Mutating a nanobody against a transposase

The target is a transposase, or possibly one domain of it: MAKYRVHEAGVARAHERIEARQYVLDSTWTEVQPGAERRNAYLERHSWQEYAQWHLGLCEGAGEETKGRYAFAYGDLRRVHRSALIACVYRASEWHHKSVELAAHDLLQHLDEVAGIGDHE

The starting binder is a nanobody, numbered sequentially rather than by an antibody scheme: QVQLQESGGGLVQAGGSLRLSCAASGSTIDGYRMGWYRQAPGKEREFVAAILYLNYKRYRDSVKGRFTISRDNAKNTVYLQMNSLKPEDTAVYYCAAVRFESLSSYRYWGQGTQVTVSS

Predicted structure:
């Protein structure tokens, strides 16, 4: 089982993107998730640090300039996706990455508060 | 199951300061999103501040720079330091804790503490 720890810079950046209203509420994550080709294209124009900040998790033991280092993508490399945050919650919970799970929950709640979703309870 | 009790409210002159405390019991707060809300007479309850899992802090725009949220997990307590208080800050202040369970969230409220800012 790969070990992950929470990527604090990625979490902080996600919160900033939500405050800047750079999110999508209605998407299907399996349809919008960047594949290898889109990730490679991004890295041709952006630093590894910018790429890393699209991810909530760091795979321990992986090199910093590898895609395998960064996990739990929360968006499409342009905007935060609510569906991606939900997927992060499920995946982190399923694989027992509690720190990532808690961070993803916070982000989902932050997004829903900003967007006015689920405010009645 | 967390139970929240606010304290530290009172009467203060405009420009003054107060520190609110929210003591939690029944559960530790280190896994919760903790926050402060307020409600003035005749108005809806409104968000004031929150402190998240990685100590990321959010504030209502009107209090940013004047209010500071913090937590002390060892004392199971959350604080709201309120500086440069204005009459518009007059309200009952509520502590809130959010627990997540799968995709559901559960919010728990304290009983509130009155803050009154005189001009």
């Amino acid at each position: 089982m790969a070990k992950y720890r929470v990527h604090e810079a990625g979490v902080a950046r996600a919160h900033e993107r939500i405050e800047a209203r750079q999110y999508v509420l209605d998407s299907t994550w399996t349809e919008v998730q960047p594949g290898a080709e889109r990730r490679n294209a991004y890295l041709e124009r952006h630093s590894w640090q910018e790429y890393a900040q699209w991810h909530l998790g760091l795979c321990e033991g992986a090199g910093e300039e590898t895609k395998g280092r960064y996990a739990f993508a929360y968006g499409d490399l342009r905007r935060v996706h609510r569906s991606a945050l939900i997927a992060c919650v499920y995946r982190a919970s399923e694989w027992h990455h509690k720190s990532v799970e808690l961070a993803a929950h916070d982000l989902l709640q932050h997004l829903d508060e900003v967007a006015g979703i689920g405010d009645h309870e | 199951q967390v139970q929240l009790q606010e304290s530290g409210g009172g009467l203060v002159q405009a420009g003054g300061s107060l520190r609110l405390s929210c003591a939690a019991s029944g559960s530790t707060i280190d896994g919760y999103r903790m926050g402060w809300y307020r409600q003035a007479p005749g108005k809806e309850r409104e968000f004031v501040a929150a402190i998240l899992y990685l100590n990321y802090k959010r504030y209502r725009d009107s209090v940013k720079g004047r209010f500071t949220i913090s937590r002390d997990n060892a004392k199971n307590t959350v604080y709201l330091q309120m500086n440069s208080l204005k009459p518009e800050d007059t309200a009952v202040y509520y502590c809130a804790a959010v627990r997540f369970e799968s995709l559901s969230s559960y919010r728990y409220w304290g009983q509130g503490t009155q803050v009154t800012v005189s001009s």

All structures here are computed, and every verdict on binding comes from a prediction about the interface, not from a measurement.

Binder Y53, in CDR2, lies against target S99, L102 and A103, with a hydrogen bond to S99 and a backbone hydrogen bond to target D106. What does Y53L do? It is predicted to destabilize the complex, so the starting design remains the incumbent, the best design so far. The variant cannot be placed reliably on the target. Leucine may cover this stretch of helix less well, and it has no hydroxyl to offer.

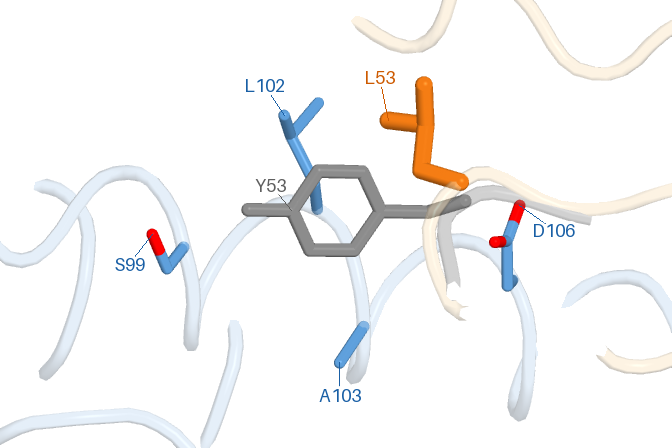
Y53L laid onto the earlier pose, with the old side chain gray, the new one orange, and target S99, L102, A103 and D106 blue. Throughout, dashed lines are the polar contacts of just the one model drawn; some don't hold up in repeat predictions, and the text doesn't count them.

In CDR3, binder R107 forms a salt bridge with target E113. How does R107H fare? Predicted stability is about the same, and the incumbent stays. The histidine gives up the bridge and only grazes target E121. This bridge seems dispensable, perhaps because binder R33 and R58 also pair with the same glutamate in the incumbent.

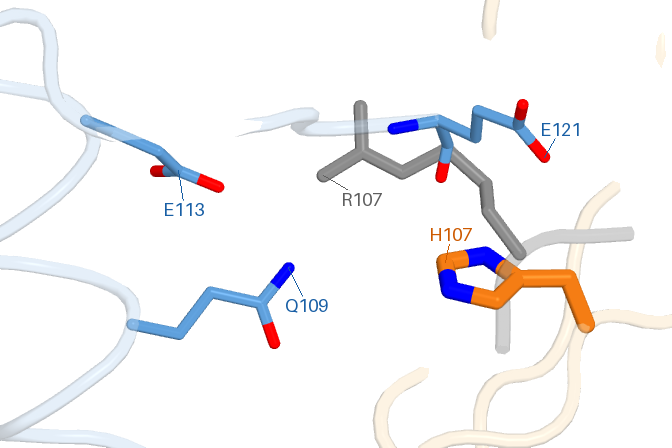
R107H with target Q109, E113 and E121.

Binder G31, in CDR1, just brushes target L102, while binder R99, in CDR3, has no lasting target contact. What follows from G31N and R99P together? The pair is predicted to stabilize the complex, and both are carried forward. Neither new residue holds on to the target. Elsewhere, binder framework residue Y37 gains a hydrogen bond to target E113, and binder L52 settles against target H15 and H110. Binder F100 loses its packing on target H105 and Q109, and binder L103 leaves target Y90. The benefit looks indirect, possibly through loop shape, and cannot be assigned to either mutation alone.

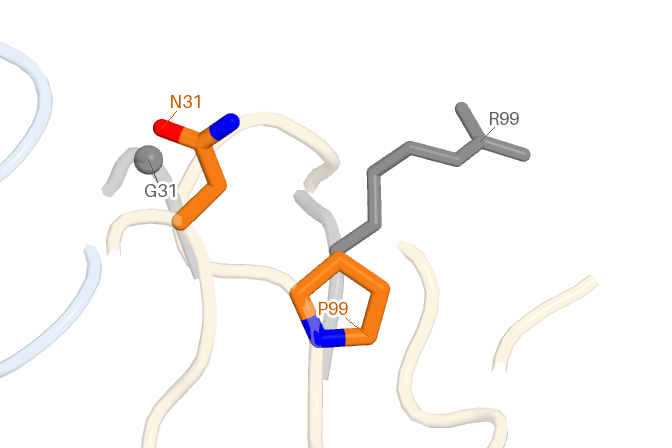
G31N and R99P, with no target residue near enough to be drawn.

Does S102R matter, given that binder S102 in CDR3 makes a backbone hydrogen bond to target H105? The complex is predicted to be about as stable as before, and the mutation is not kept. Arginine makes the same backbone bond, which plausibly depends little on the side chain. Binder R107 gains contact with target E121, while hydrogen bonds from binder Y37 to target E113 and from binder R58 to target H110 disappear.

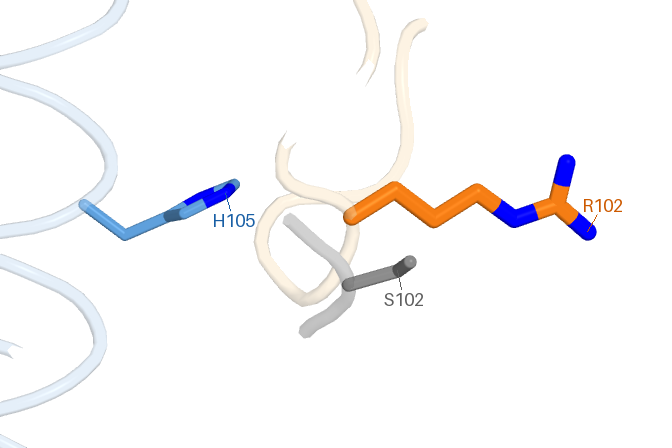
S102R beside target H105.

Binder F100, also in CDR3, rests on target D106 and makes a backbone hydrogen bond to target H105. What is the effect of F100Q? It is predicted to destabilize the complex and is dropped. Glutamine keeps the backbone bond and meets target L102, but binder L52 loses target H15 and H110, and binder Y53 no longer packs against target D106. The phenyl ring may help seat the binder so that CDR2 fits closely.

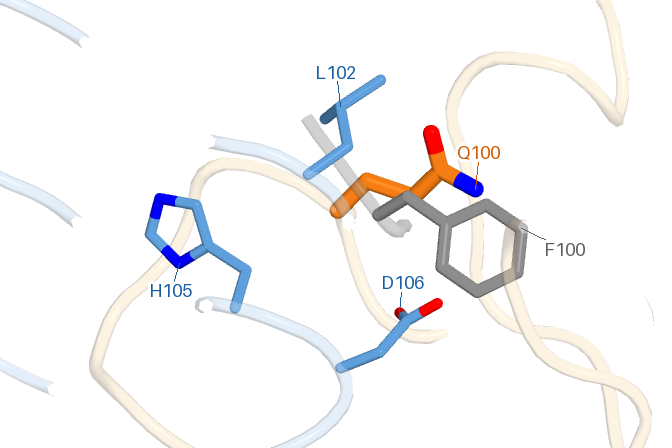
F100Q with target L102, H105 and D106.

In CDR2, binder L52 nestles among the helical target residues H15, D106 and H110. How does L52V compare? This mutation is predicted to destabilize the complex greatly, and leucine stays. No dependable binding arrangement emerges, so the new contacts are unknown. Valine is shorter and branches nearer the backbone, so it may fail to span the site despite being similarly hydrophobic.

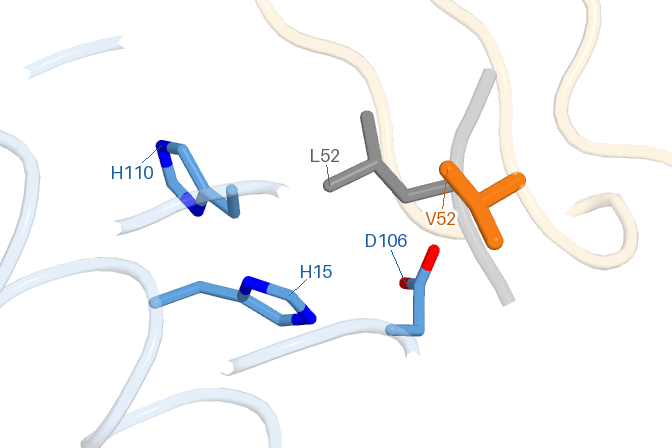
L52V laid onto the earlier pose, with target H15, D106 and H110.

What if the same leucine, between target H15, D106 and H110, undergoes L52D? A large destabilization is predicted, and the incumbent stands. The binder adopts a different pose, in which the aspartate touches and hydrogen-bonds to target H105. A likely reason is that a short, negatively charged side chain is poorly tolerated beside the negative target D106.

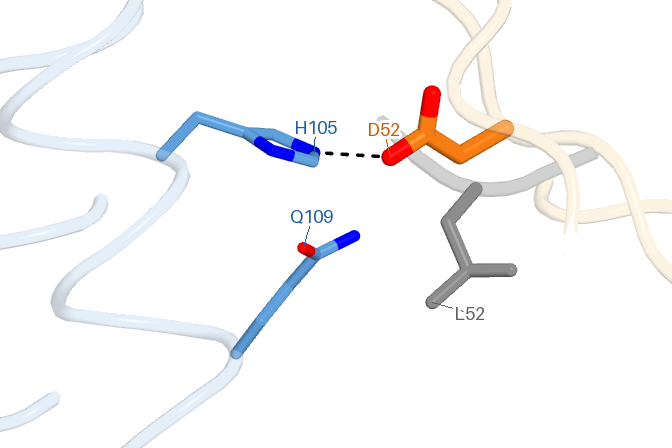
L52D with target H105 and Q109, the old binder laid onto the new pose.

Binder Y53 now covers target S99, L102, A103 and D106, with a backbone hydrogen bond to D106. What comes of Y53K? Predicted stability is essentially unchanged, so tyrosine is retained. The pose shifts, and lysine lies on target L102, close to the like charge of target K98. Binder L52 trades its earlier partners for target L102, while binder R33 and Y37 pack against target H105 and E113, respectively. These new contacts may offset the losses.

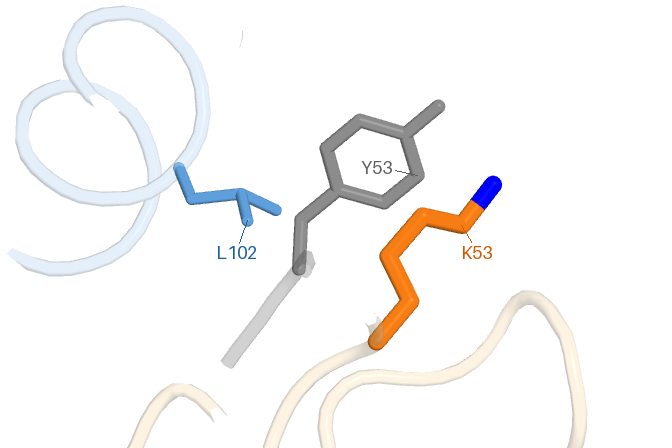
Y53K with target L102, the old binder laid onto the new pose.

Binder L54, in CDR2, contacts target V6 and V11, and binder F100 rests on target D106 with a backbone bond to target H105. How do L54H and F100P fare together? They are predicted to destabilize the complex severely, and neither is kept. In a shifted pose, the histidine leaves the valines for target A103 and a backbone bond to target D106, while the proline preserves the bond to H105. Binder L52 loses target H15 and H110, and gains such as a hydrogen bond from binder Y106 to target E113 apparently do not compensate. Lost hydrophobic packing, a constrained CDR3 or both could be responsible.

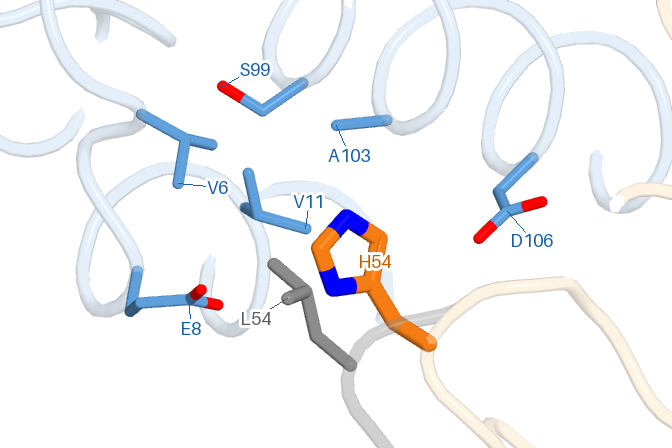
L54H with target V6, E8, V11, S99, A103 and D106.

Binder R33, in CDR1, lies along target Q109 and forms a salt bridge with target E113. What does R33L bring? The complex is predicted to be strongly destabilized, and arginine stays. The variant has no trustworthy pose. Leucine lacks both charge and hydrogen-bonding groups, which probably makes it a poor partner for this acidic, polar helix face.

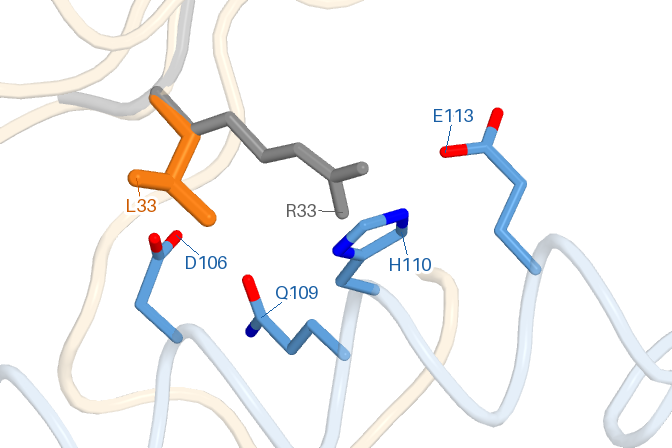
R33L laid onto the earlier pose, with target D106, Q109, H110 and E113.

In CDR3, binder E101 leans on target K98. What happens with E101G? It is predicted to stabilize the complex and joins the incumbent. Glycine only skims target L102 and H105. The hydrogen bond from binder Y37 to target E113 is lost, as is the backbone bond from binder F100 to target H105. The contacts do not explain the gain, though the loop may benefit from less bulk or more backbone freedom.

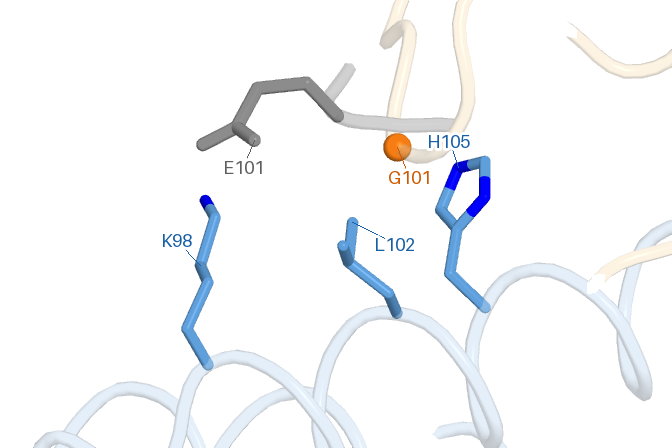
E101G with target K98, L102 and H105.

Binder F100 now lightly touches target L102 and D106, as binder G101 does target L102 and H105. What results from combining F100S and G101R? This round is predicted to destabilize the complex greatly, and both are discarded. Serine grazes target L102 and H105, while arginine lies on L102 and forms a salt bridge with the target's own E101. Meanwhile binder R33 loses its bridge to target E113, and binder L52 and Y53 lose packing on target H110 and D106, respectively. The new bridge may come at the expense of the central fit, but the two mutations cannot be judged separately.

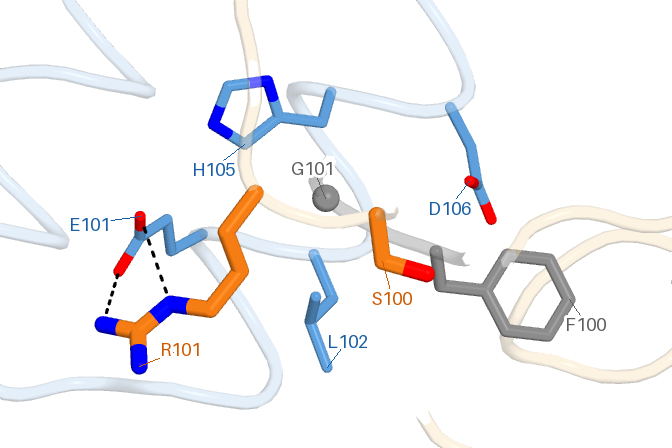
F100S and G101R with target E101, L102, H105 and D106.

In the current incumbent, binder R33 bridges to target D106 and E113, and both touches and hydrogen-bonds to target Q109. How does R33L behave in this setting? Again it is predicted to destabilize the complex sharply, and it is set aside. Once more the binder cannot be confidently placed. The repeat supports the inference that this acidic patch calls for a long, positive side chain.

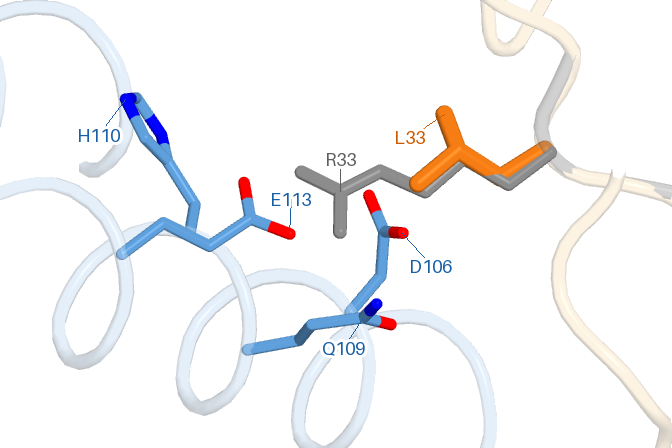
R33L superposed on the earlier pose, near target D106, Q109, H110 and E113.

Binder G101 makes only glancing contact with target L102 and H105. What does G101W do? A large destabilization of the complex is predicted, so glycine remains. For all its size, tryptophan hardly reaches target L102, although binder L103 gains contact with target H105. The contacts say little about the loss, but it fits the idea that the loop prefers a small, flexible residue here.

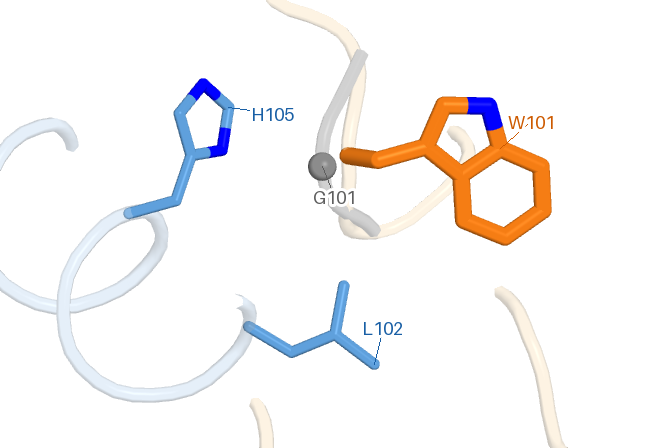
G101W with target L102 and H105.

In CDR2, binder Y56 sits on target H15, while binder R58 packs against target E19 and H110 and forms salt bridges with target E19 and E113. What about Y56H with R58F? Together they are predicted to destabilize the complex heavily, and the incumbent holds. Histidine still meets target H15, and phenylalanine lies on target H110 and E113 but cannot form salt bridges. Binder R33 also loses its bridge to target E113, though binder Y37 regains its hydrogen bond there. Removing a positive charge between glutamates is a plausible cause, but Y56H may contribute.

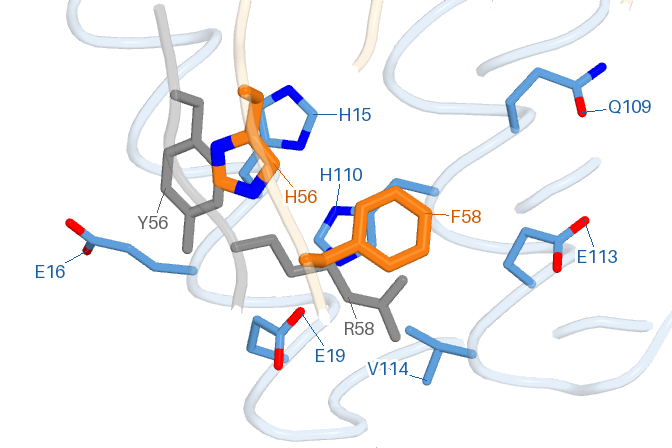
Y56H and R58F with target H15, E16, E19, H110 and E113.

Binder L52 touches target H15, D106 and H110, and binder G101 brushes target L102 and H105. How does the pair L52Y and G101I fare? It is predicted to destabilize the complex greatly and is not adopted. Tyrosine keeps the leucine's partners, isoleucine packs against target L102, and binder P99 and F100 gain contacts with target Q109 and D106, respectively. These contacts do not account for the result. Crowding at either position is possible.

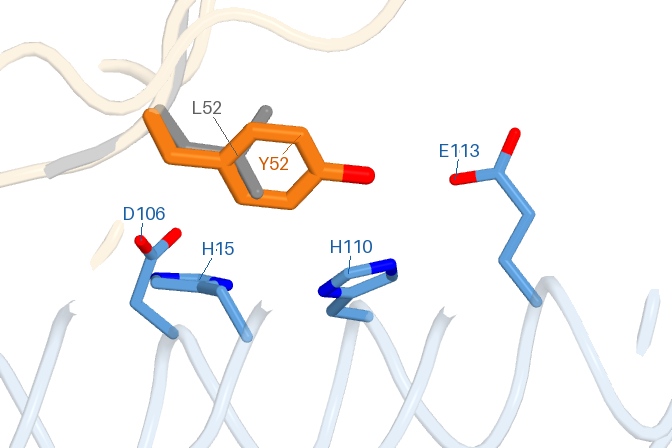
L52Y with target H15, D106, H110 and E113.

Binder Y53 still spreads over target S99, L102, A103 and D106, with its backbone bond to D106. What is the effect of Y53T? The prediction is a strongly destabilized complex, and tyrosine stays. No reliable pose is found. Taken with the leucine and lysine rounds, this suggests that reach matters here: long lysine finds an alternative fit, whereas the shorter side chains do not.

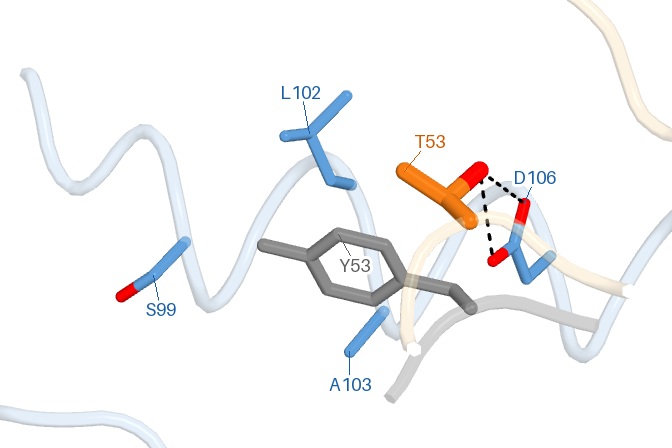
Y53T laid onto the earlier pose, with target S99, L102, A103 and D106.

With binder L52 lying among target H15, D106 and H110, what does L52Q do? It is predicted to stabilize the complex and is kept. Glutamine packs against target H15 and D106 and adds a hydrogen bond to D106. Binder Y56 gains target A12 and E16, and binder Y37 recovers its hydrogen bond to target E113, while binder R33 loses its bridge to that residue. Glutamine probably suits this polar site because it reaches further than valine, is slimmer than tyrosine, and can donate a hydrogen bond without carrying aspartate's charge.

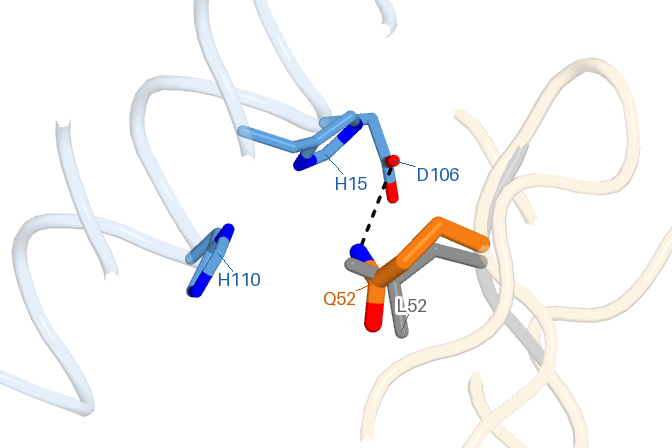
L52Q with target H15, D106 and H110.

The best design overall carries G31N, L52Q, R99P and E101G, which together are predicted to stabilize the complex greatly relative to the start: QVQLQESGGGLVQAGGSLRLSCAASGSTIDNYRMGWYRQAPGKEREFVAAIQYLNYKRYRDSVKGRFTISRDNAKNTVYLQMNSLKPEDTAVYYCAAVPFGSLSSYRYWGQGTQVTVSS

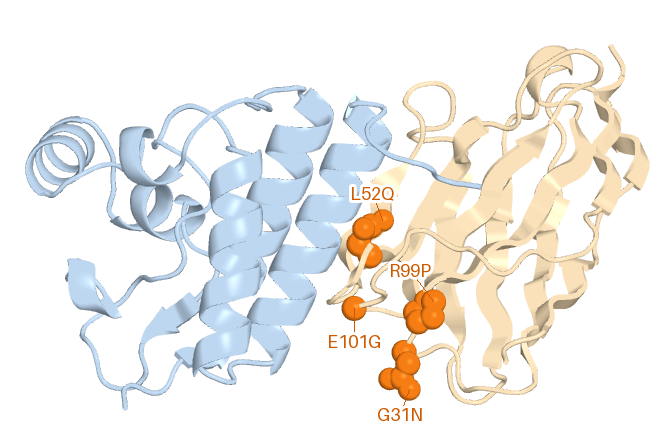
The whole final complex, with the target pale blue, the binder pale orange and the side chains that differ from the start as orange spheres.

In this confidently modelled interface, the target presents a largely helical, acidic surface, and the predictions favor meeting it with arginines and hydrogen-bond donors. Binder R33 pairs with target D106 and bonds to target Q109. Binder R58 bridges target E19 and E113, although it is only changed alongside another residue. Binder Y37 and R107 also engage target E113, with R107 appearing replaceable. At binder position 52, a neutral, polar glutamine is favored for reaching target H15 and D106.

Around these, the favored design keeps a long side chain at binder position 53, where tyrosine covers target S99, L102, A103 and D106. It also keeps the hydrophobic binder L54 on target V6 and V11, and the aromatic binder Y56 along target A12, H15, E16 and E19, though neither is tested alone. In CDR3, the predictions prefer phenylalanine to glutamine at 100 and favor glycine at 101, while position 102 bonds through the backbone and accepts serine or arginine. Binder N31 and P99 are favored as a pair. The predictions argue against leucine at binder position 33, valine or aspartate at 52, leucine or threonine at 53, and bulk at 101, and against assuming that added contacts make a more stable complex.